The target is a putative bacterial 3-methyladenine DNA glycosylase.

Target sequence: MKKLASGFYNRADVVKIAKELIGKILVTQFGEGITSGRIVETEAYAGAIDRASHAFNNRRTNRTEVMYKPGGVAYVYLIYGIHQLFNVVTNIKDVPHAILIRALDPIYGINTMLERTGKHRADYTLTKGPGNVSKALGITTSHTGVDLLGDEIYIAEDDFAVAKKDIIATPRIGVDYAGEDAKLPYRFILKDNPYVSGKKTQNTPKA

Starting nanobody (VHH), numbered sequentially along the chain rather than by an antibody scheme: QVQLVESGGGLVQPGRSLRLSCAASGYTVSDVTAAWYRQAPGKQRELVASITDDGITYYADSVKGRFTISRDNGKNTVYLQMNSLKPEDTAVYYCNVAFSPYWGQGTQVTVSS

Folding the sequences together gives this model.
């Protein structure tokens, strides 16, 4: 496996990066050991111009400040008081683009993932959905600002090939508050992978 | 830095067509997502159409079937073909590449009898 360098994250087109993350490997290394999974579902958030983004209209708060860092850092936020959602910050300093990792296909450390999630055996729910991704990999809000070039949390690539035709673009989930921007096809999934979240109708390309 | 120059606007009657052009510098338009936005007086800027680097298109419901986004990689230019224009399409039209926070001056489209 080869860890992704800063040049991967420090690029302008957040949608392109979100598609390229499909098939890459998210890795965590904490006291409980190494856990990893293949990224099979991402969502792009285009910052100041995107009504679905926390940084829409350049909203810059203590919560969103991390999005304005140079790309290659973690942004983890809490939703519904219980779910922690892991995002990859991209672009250059002061451009608040981010990519939500919504699902993994597990590779390594499944027993550790089961322990963290309280599950007795692996099934497709283990890393299906962004809350489960973070829980299984041990990612919490305390990891906001962690450098993805470091050793605690990083993204790597191997020889797994993903053809463009196997990446489906579809609307993001749970962003109805964004009005017309909720319809943007900024959610990317690996075709036919059972860990991909969402309803069947949400995962089917529109004609 | 990134510079965007929109052109092709004008005053036209309802039912007519216009083609908008966007000359971009600082990006190769085939490598990035490109988009057209519009802003009518007193309203927020809204997305009209977008095209990704690999050709995935999106159209706002209000323009679907009437507008077509495209690009010419040889000229590094993004186009918006606007057919069957309506008074509601009256706005300043802006292009955007790579979700940049930088905007050009735009080009005025006025649809009026």
């Amino acid at each position: 496996m080869k860890k992704l360098a800063s040049g991967f994250y420090n690029r302008a087109d957040v949608v392109k990066i979100a598609k390229e993350l499909i098939g890459k490997i998210l890795v965590t290394q904490f006291g409980e050991g190494i856990t990893s999974g293949r990224i099979v579902e991402t969502e792009a958030y285009a910052g100041a111009i995107d009504r679905a983004s926390h940084a829409f209209n350049n909203r810059r708060t203590n919560r969103t400040e991390v999005m304005y860092k140079p790309g290659g850092v973690a942004y983890v936020y809490l939703i519904y008081g219980i779910h922690q959602l892991f995002n990859v910050v991209t672009n250059i300093k002061d451009v608040p683009h981010a990519i939500l990792i919504r699902a993994l296909d597990p590779i390594y450390g499944i027993n550790t993932m089961l322990e963290r999630t309280g599950k007795h055996r692996a099934d497709y729910t283990l890393t299906k959905g962004p809350g489960n991704v973070s829980k299984a990999l041990g990612i919490t809000t305390s990891h906001t600002g962690v450098d993805l070039l470091g050793d605690e949390i990083y993204i790597a690539e191997d020889d797994f090939a993903v053809a463009k035709k196997d990446i489906i673009a579809t609307p993001r989930i749970g962003v109805d508050y964004a009005g017309e921007d909720a319809k943007l096809p900024y959610r990317f999934i690996l075709k036919d992978n059972p860990y991909v979240s969402g309803k069947k109708t949400q995962n089917t390309p529109k004609a | 830095q990134v510079q965007l120059v929109e052109s092709g606007g004008g005053l036209v009657q309802p039912g007519r067509s216009l083609r908008l052009s966007c000359a971009a510098s600082g990006y190769t338009v085939s490598d990035v997502t490109a988009a057209w936005y519009r802003q009518a007086p007193g309203k927020q800027r809204e997305l009209v159409a977008s095209i990704t680097d690999d050709g995935i298109t999106y159209y706002a419901d209000s323009v679907k079937g009437r507008f077509t986004i495209s690009r010419d990689n040889g000229k590094n230019t993004v186009y918006l073909q606007m057919n069957s224009l309506k008074p509601e399409d009256t706005a300043v039209y802006y292009c955007n590449v790579a979700f940049s926070p930088y905007w050009g001056q735009g080009t005025q489209v006025t649809v009026s009898s």

All structures and binding outcomes described here are computational predictions, not measurements.

## F99L and P101N

The first mutant alters the binder's CDR3, where F99 rests against target D13, V14, V15, A46, I49 and Y186, and P101 has no stable contact. As far as binding goes, the pair is predicted to be beneficial, and it becomes the reference, the best design so far. L99 keeps V15, A46 and I49 and adds a backbone hydrogen bond to target H97, while N101 reaches target A48 and I49. The loop may settle better without the aromatic ring and the rigid proline, though their effects cannot be separated.

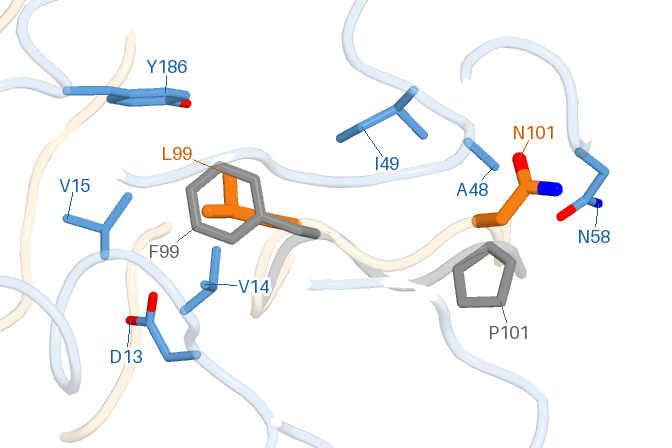
F99L and P101N near target V15, A48 and I49, with old side chains in gray, new ones in orange and target residues in blue. Only one of the repeated predictions is pictured each time, with dashes for its possible hydrogen bonds; only those that persist from model to model count as bonds in the text.

## Y27L and D53I

Binder Y27, in CDR1, touches target A12, while D53, in CDR2, lies against target K16 and forms salt bridges with K16 and K19. With Y27L and D53I, predicted binding deteriorates sharply versus the reference. The mutant cannot be placed reliably on the target. Removing a carboxylate from beside the lysines is a plausible cause, but Y27L may contribute.

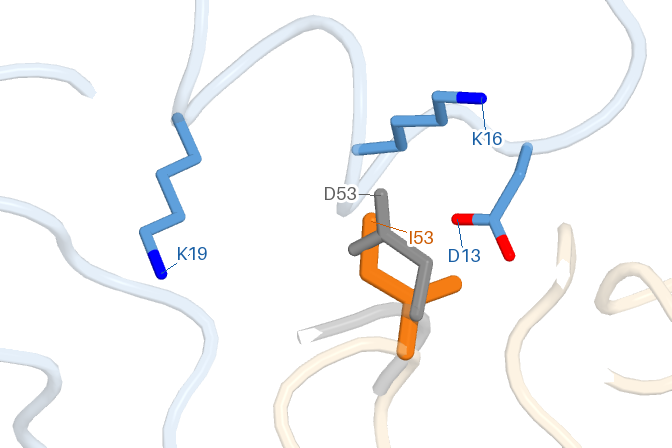
D53I with target D13, K16 and K19.

## Y58M

Y58, in the binder's CDR2, lies across target K183, L184 and P185. Should Y58M be made, recognition of the target is expected to deteriorate. Methionine meets the same residues, and binder I56 gains target P185, but binder N101 loses target I49. These shifts do not clearly explain the decline.

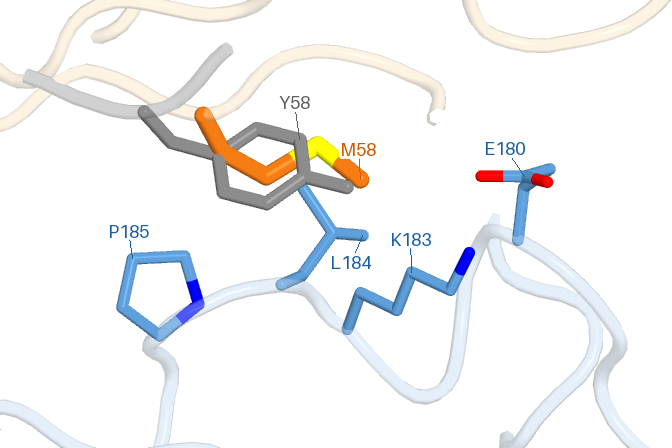
Y58M with target E180, K183, L184 and P185.

## Y58R

The same tyrosine, facing target K183, L184 and P185, now becomes arginine. For predicted binding, this is strongly detrimental. No dependable binding arrangement emerges, perhaps because a long, positive side chain suits neither the nearby lysine nor the nonpolar leucine and proline.

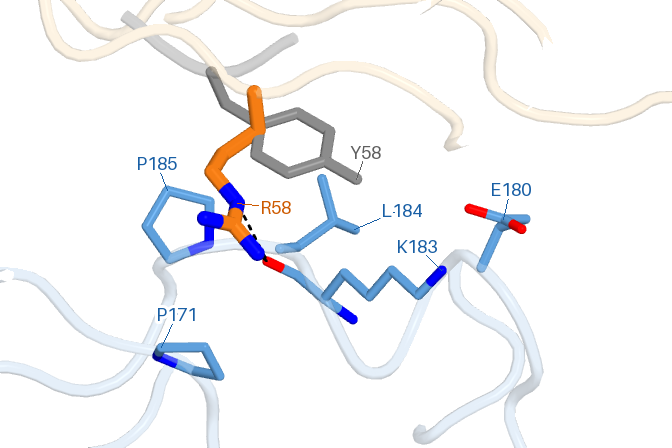
Y58R with target P171, E180, K183, L184 and P185.

## S100Y

S100, in the binder's CDR3, only grazes target I49. With S100Y, modelled binding falls below that of the reference. The tyrosine nevertheless reaches target A12, N91, V95 and H97 and hydrogen-bonds to N91. Added contacts need not help, and accommodating the ring may strain the loop.

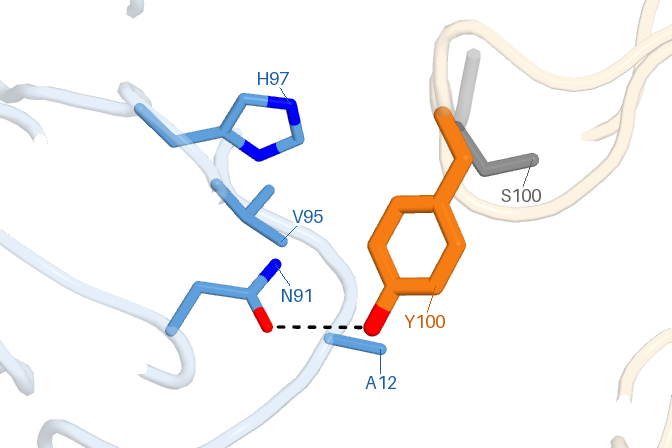
S100Y with target A12, N91, V95 and H97.

## A98F

Binder A98, also in CDR3, sits at the fringe of target A12, D13 and H97. Should it become phenylalanine, recognition is predicted to deteriorate greatly. F98 presses against A12, but binder Y27 loses that residue and binder V32 loses D13. The ring appears to displace CDR1 from the target.

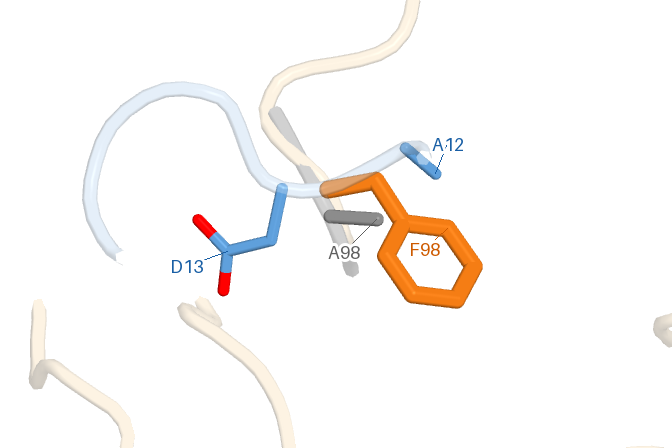
A98F with target A12 and D13.

## V32A

V32, in the binder's CDR1, rests on target D13. Where binding is concerned, V32A is computed to be detrimental. Alanine scarcely reaches D13, suggesting that valine's extra bulk helps seat this loop.

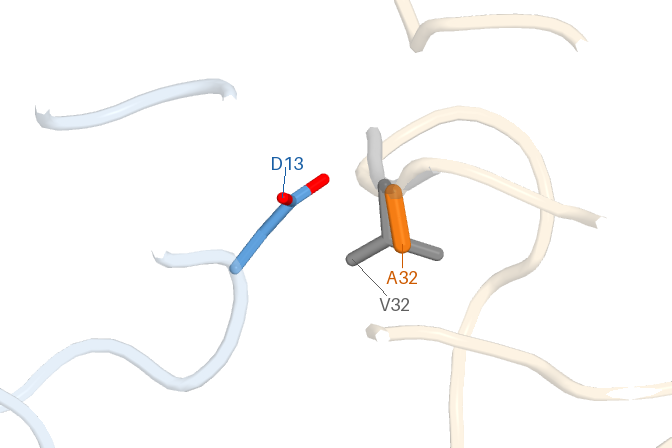
V32A with target D13.

## D31F and L99P

Binder D31, in CDR1, makes a backbone hydrogen bond to target K16. L99 engages target V15, A46 and I49 and bonds through its backbone to H97. With D31F and L99P, predicted binding drops far below the reference, and no credible bound position is found. Proline lacks an amide hydrogen and restricts the backbone, which could disrupt CDR3, although losing the negative charge near K16 could also matter.

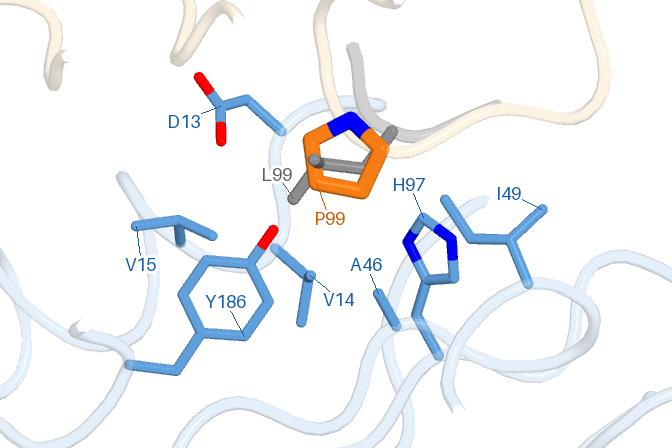
L99P with target V15, A46, I49 and H97.

## D53P

This mutant changes only binder D53, the salt-bridge partner of target K16 and K19. Should D53P be made, recognition is expected to deteriorate severely. Proline makes only marginal contact with target D13 and K16, and neighbouring binder D54 no longer lies against target K164. Both lost charge and a distorted CDR2 are plausible causes.

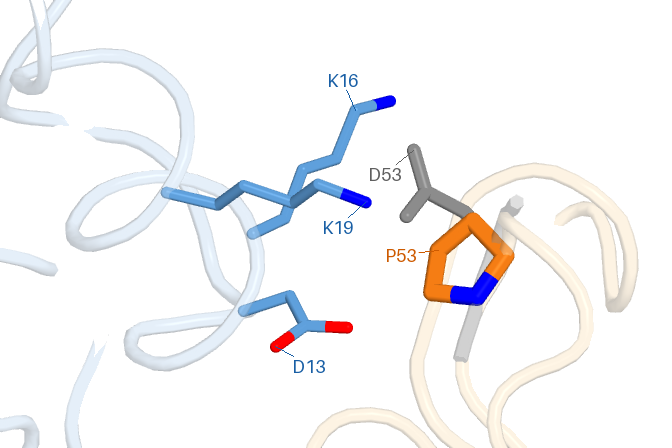
D53P with target D13, K16 and K19.

## D31P and D53S

Two binder aspartates are replaced together: D31, whose backbone bonds to target K16, and D53, which pairs with K16 and K19. In terms of predicted binding, the combination is detrimental. P31 and S53 merely brush target D13 and K16. Binder Y27 loses target A12, while binder Y58 gains a hydrogen bond to target E180. Every mutant lacking D53 has fared worse, consistent with a need for its charge, although only D53P tests the position alone.

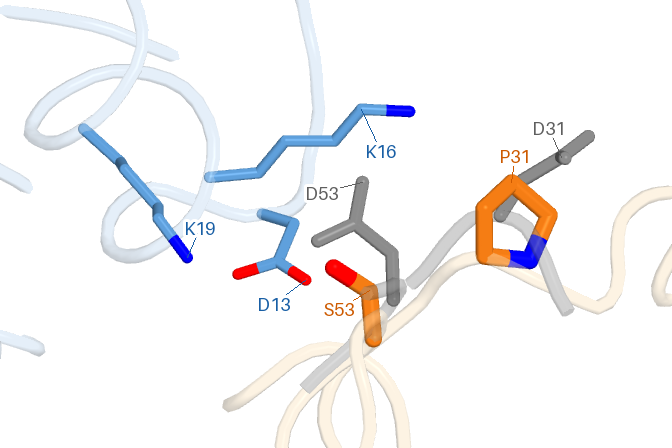
D53S and D31P with target D13, K16 and K19.

## V32I and S100T

Each mutation adds a carbon, to binder V32 on target D13 and to binder S100 at the edge of target I49. Computed binding deteriorates relative to the reference. I32 and T100 keep much the same contacts, but binder L99 loses target V15. Extra bulk at either position may nudge CDR3 out of place.

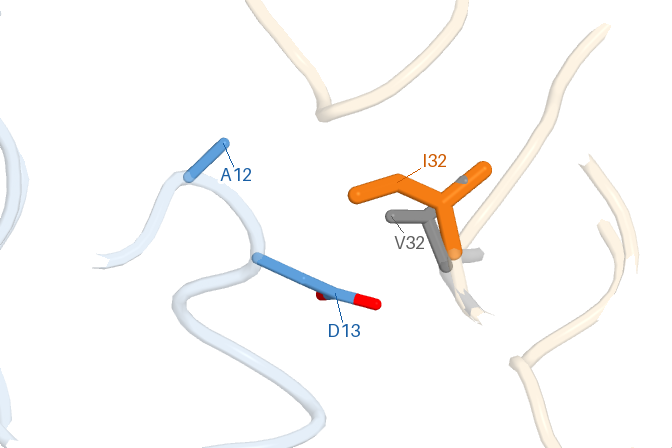
V32I with target A12 and D13.

## T52D and S100A

Binder T52, in CDR2, has only slight contact with target V15 and K19, as S100 does with target I49. Should T52D and S100A be made, recognition is predicted to improve, and this mutant becomes the reference. D52 forms a salt bridge with K19 and binder D54 gains one with target K164, although binder D53 gives up its bridge to K16. A100 remains peripheral. Added negative charge facing the lysines is the likelier explanation, but neither mutation is tested alone.

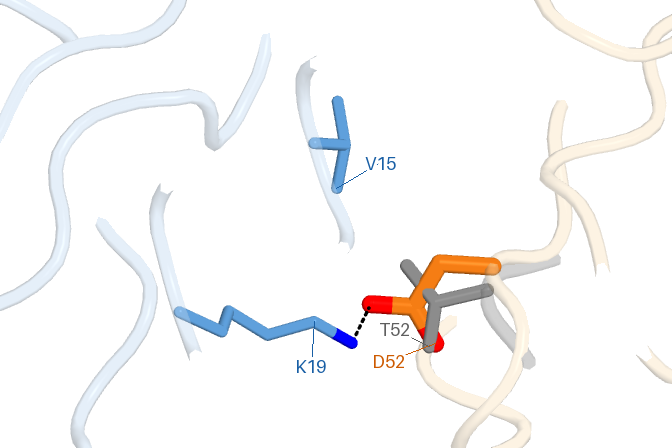
T52D with target V15 and K19.

## T33I and D52N

Binder T33, in CDR1, hydrogen-bonds to target D13 through both backbone and side chain, while D52 pairs with target K19. For binding, T33I with D52N is predicted to be highly detrimental. I33 touches D13 and keeps the backbone bond but has no hydroxyl to offer, and neutral N52 hardly meets K19. Binder L99 also trades target V15 for Y186. Either lost polar interaction could underlie the decline.

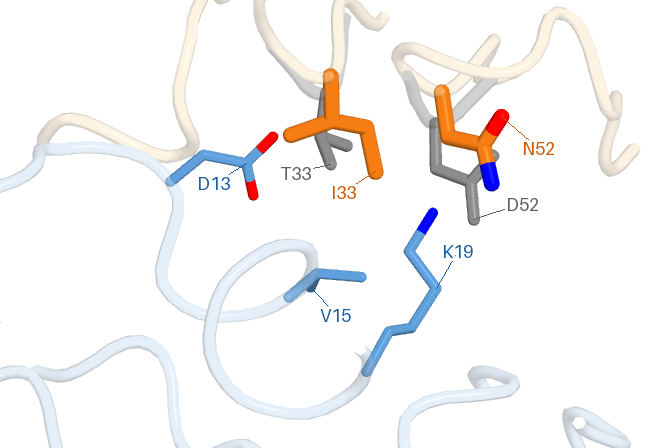
T33I and D52N with target D13, V15 and K19.

## Y58G

Y58G removes the binder side chain that covers target K183, L184 and P185. Modelled binding improves over the reference, and the mutation is carried forward. Glycine itself only skims P185, but binder I56 now rests on that proline, and framework residues L47 and A60 meet target E180. Binder V32 loses target D13. Removing the side chain apparently lets the surrounding surface approach more closely, which the long methionine and arginine would not allow to the same degree.

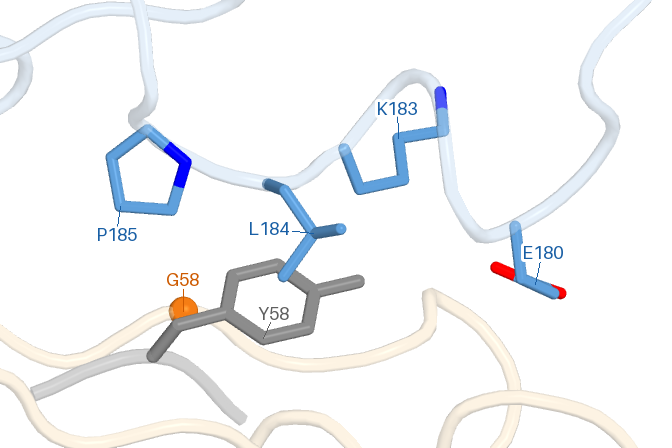
Y58G with target E180, K183, L184 and P185.

## D54N and G58H

Binder D54 forms salt bridges with target K19 and K164, and G58 lies just within reach of target P185. Should D54N and G58H be made, recognition is expected to deteriorate. N54 retains little contact with either lysine. H58 covers target K183, L184 and P185, but binder L47 loses E180 and binder I56 loses A169 and P185. Binder D31 and V32 regain target K16 and D13, evidently without compensating. Both the lost charge and the restored bulk may be responsible.

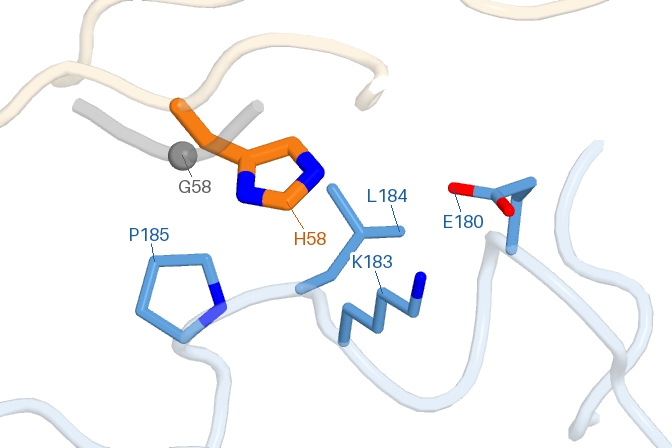
G58H with target E180, K183, L184 and P185.

## The resulting design

The best design overall carries T52D, Y58G, F99L, S100A and P101N. It is predicted to bind far better than the starting nanobody, with a confidently modelled interface.

Final sequence: QVQLVESGGGLVQPGRSLRLSCAASGYTVSDVTAAWYRQAPGKQRELVASIDDDGITGYADSVKGRFTISRDNGKNTVYLQMNSLKPEDTAVYYCNVALANYWGQGTQVTVSS

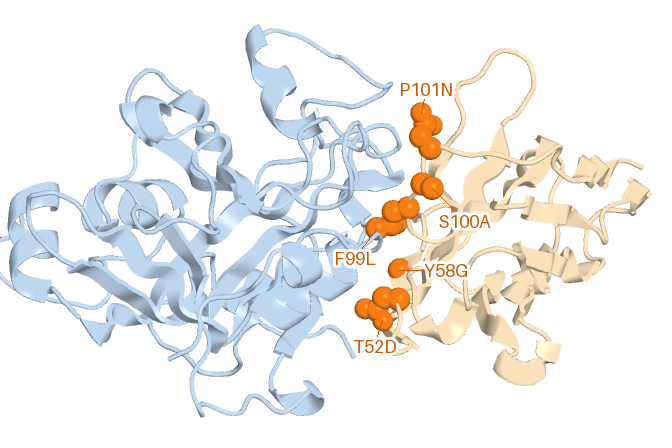
The final complex, with the target in pale blue, the binder in pale orange and side chains that differ from the start as orange spheres.

The predictions favor an acidic CDR2, with binder D52, D53 and D54 facing target K16, K19 and K164. In CDR1 they favor a hydrogen-bonding threonine at 33 for target D13 and a valine at 32. In CDR3, leucine at 99 suits the nonpolar patch of target V15, A46 and I49, flanked by small residues at 98 and 100, with N101 against target A48 and I49. Several of these preferences rest on paired mutations and are correspondingly less certain.

Glycine is favored at binder position 58, apparently letting I56 settle on target A169 and P185, and L47 and A60 on target E180. Other framework contacts, never varied, complete the modelled interface: binder Q44 and R45 hydrogen-bond to target R51, D61 pairs with target K183 despite lying near the like-charged E180, and W103 rests on target I49.

The predictions argue against neutralizing the CDR2 aspartates, placing proline at 53 or probably 99, putting aromatic rings at 98 or 100, and filling position 58 with a large side chain, especially arginine. This target appears to reward complementary charge and a close fit more than added bulk.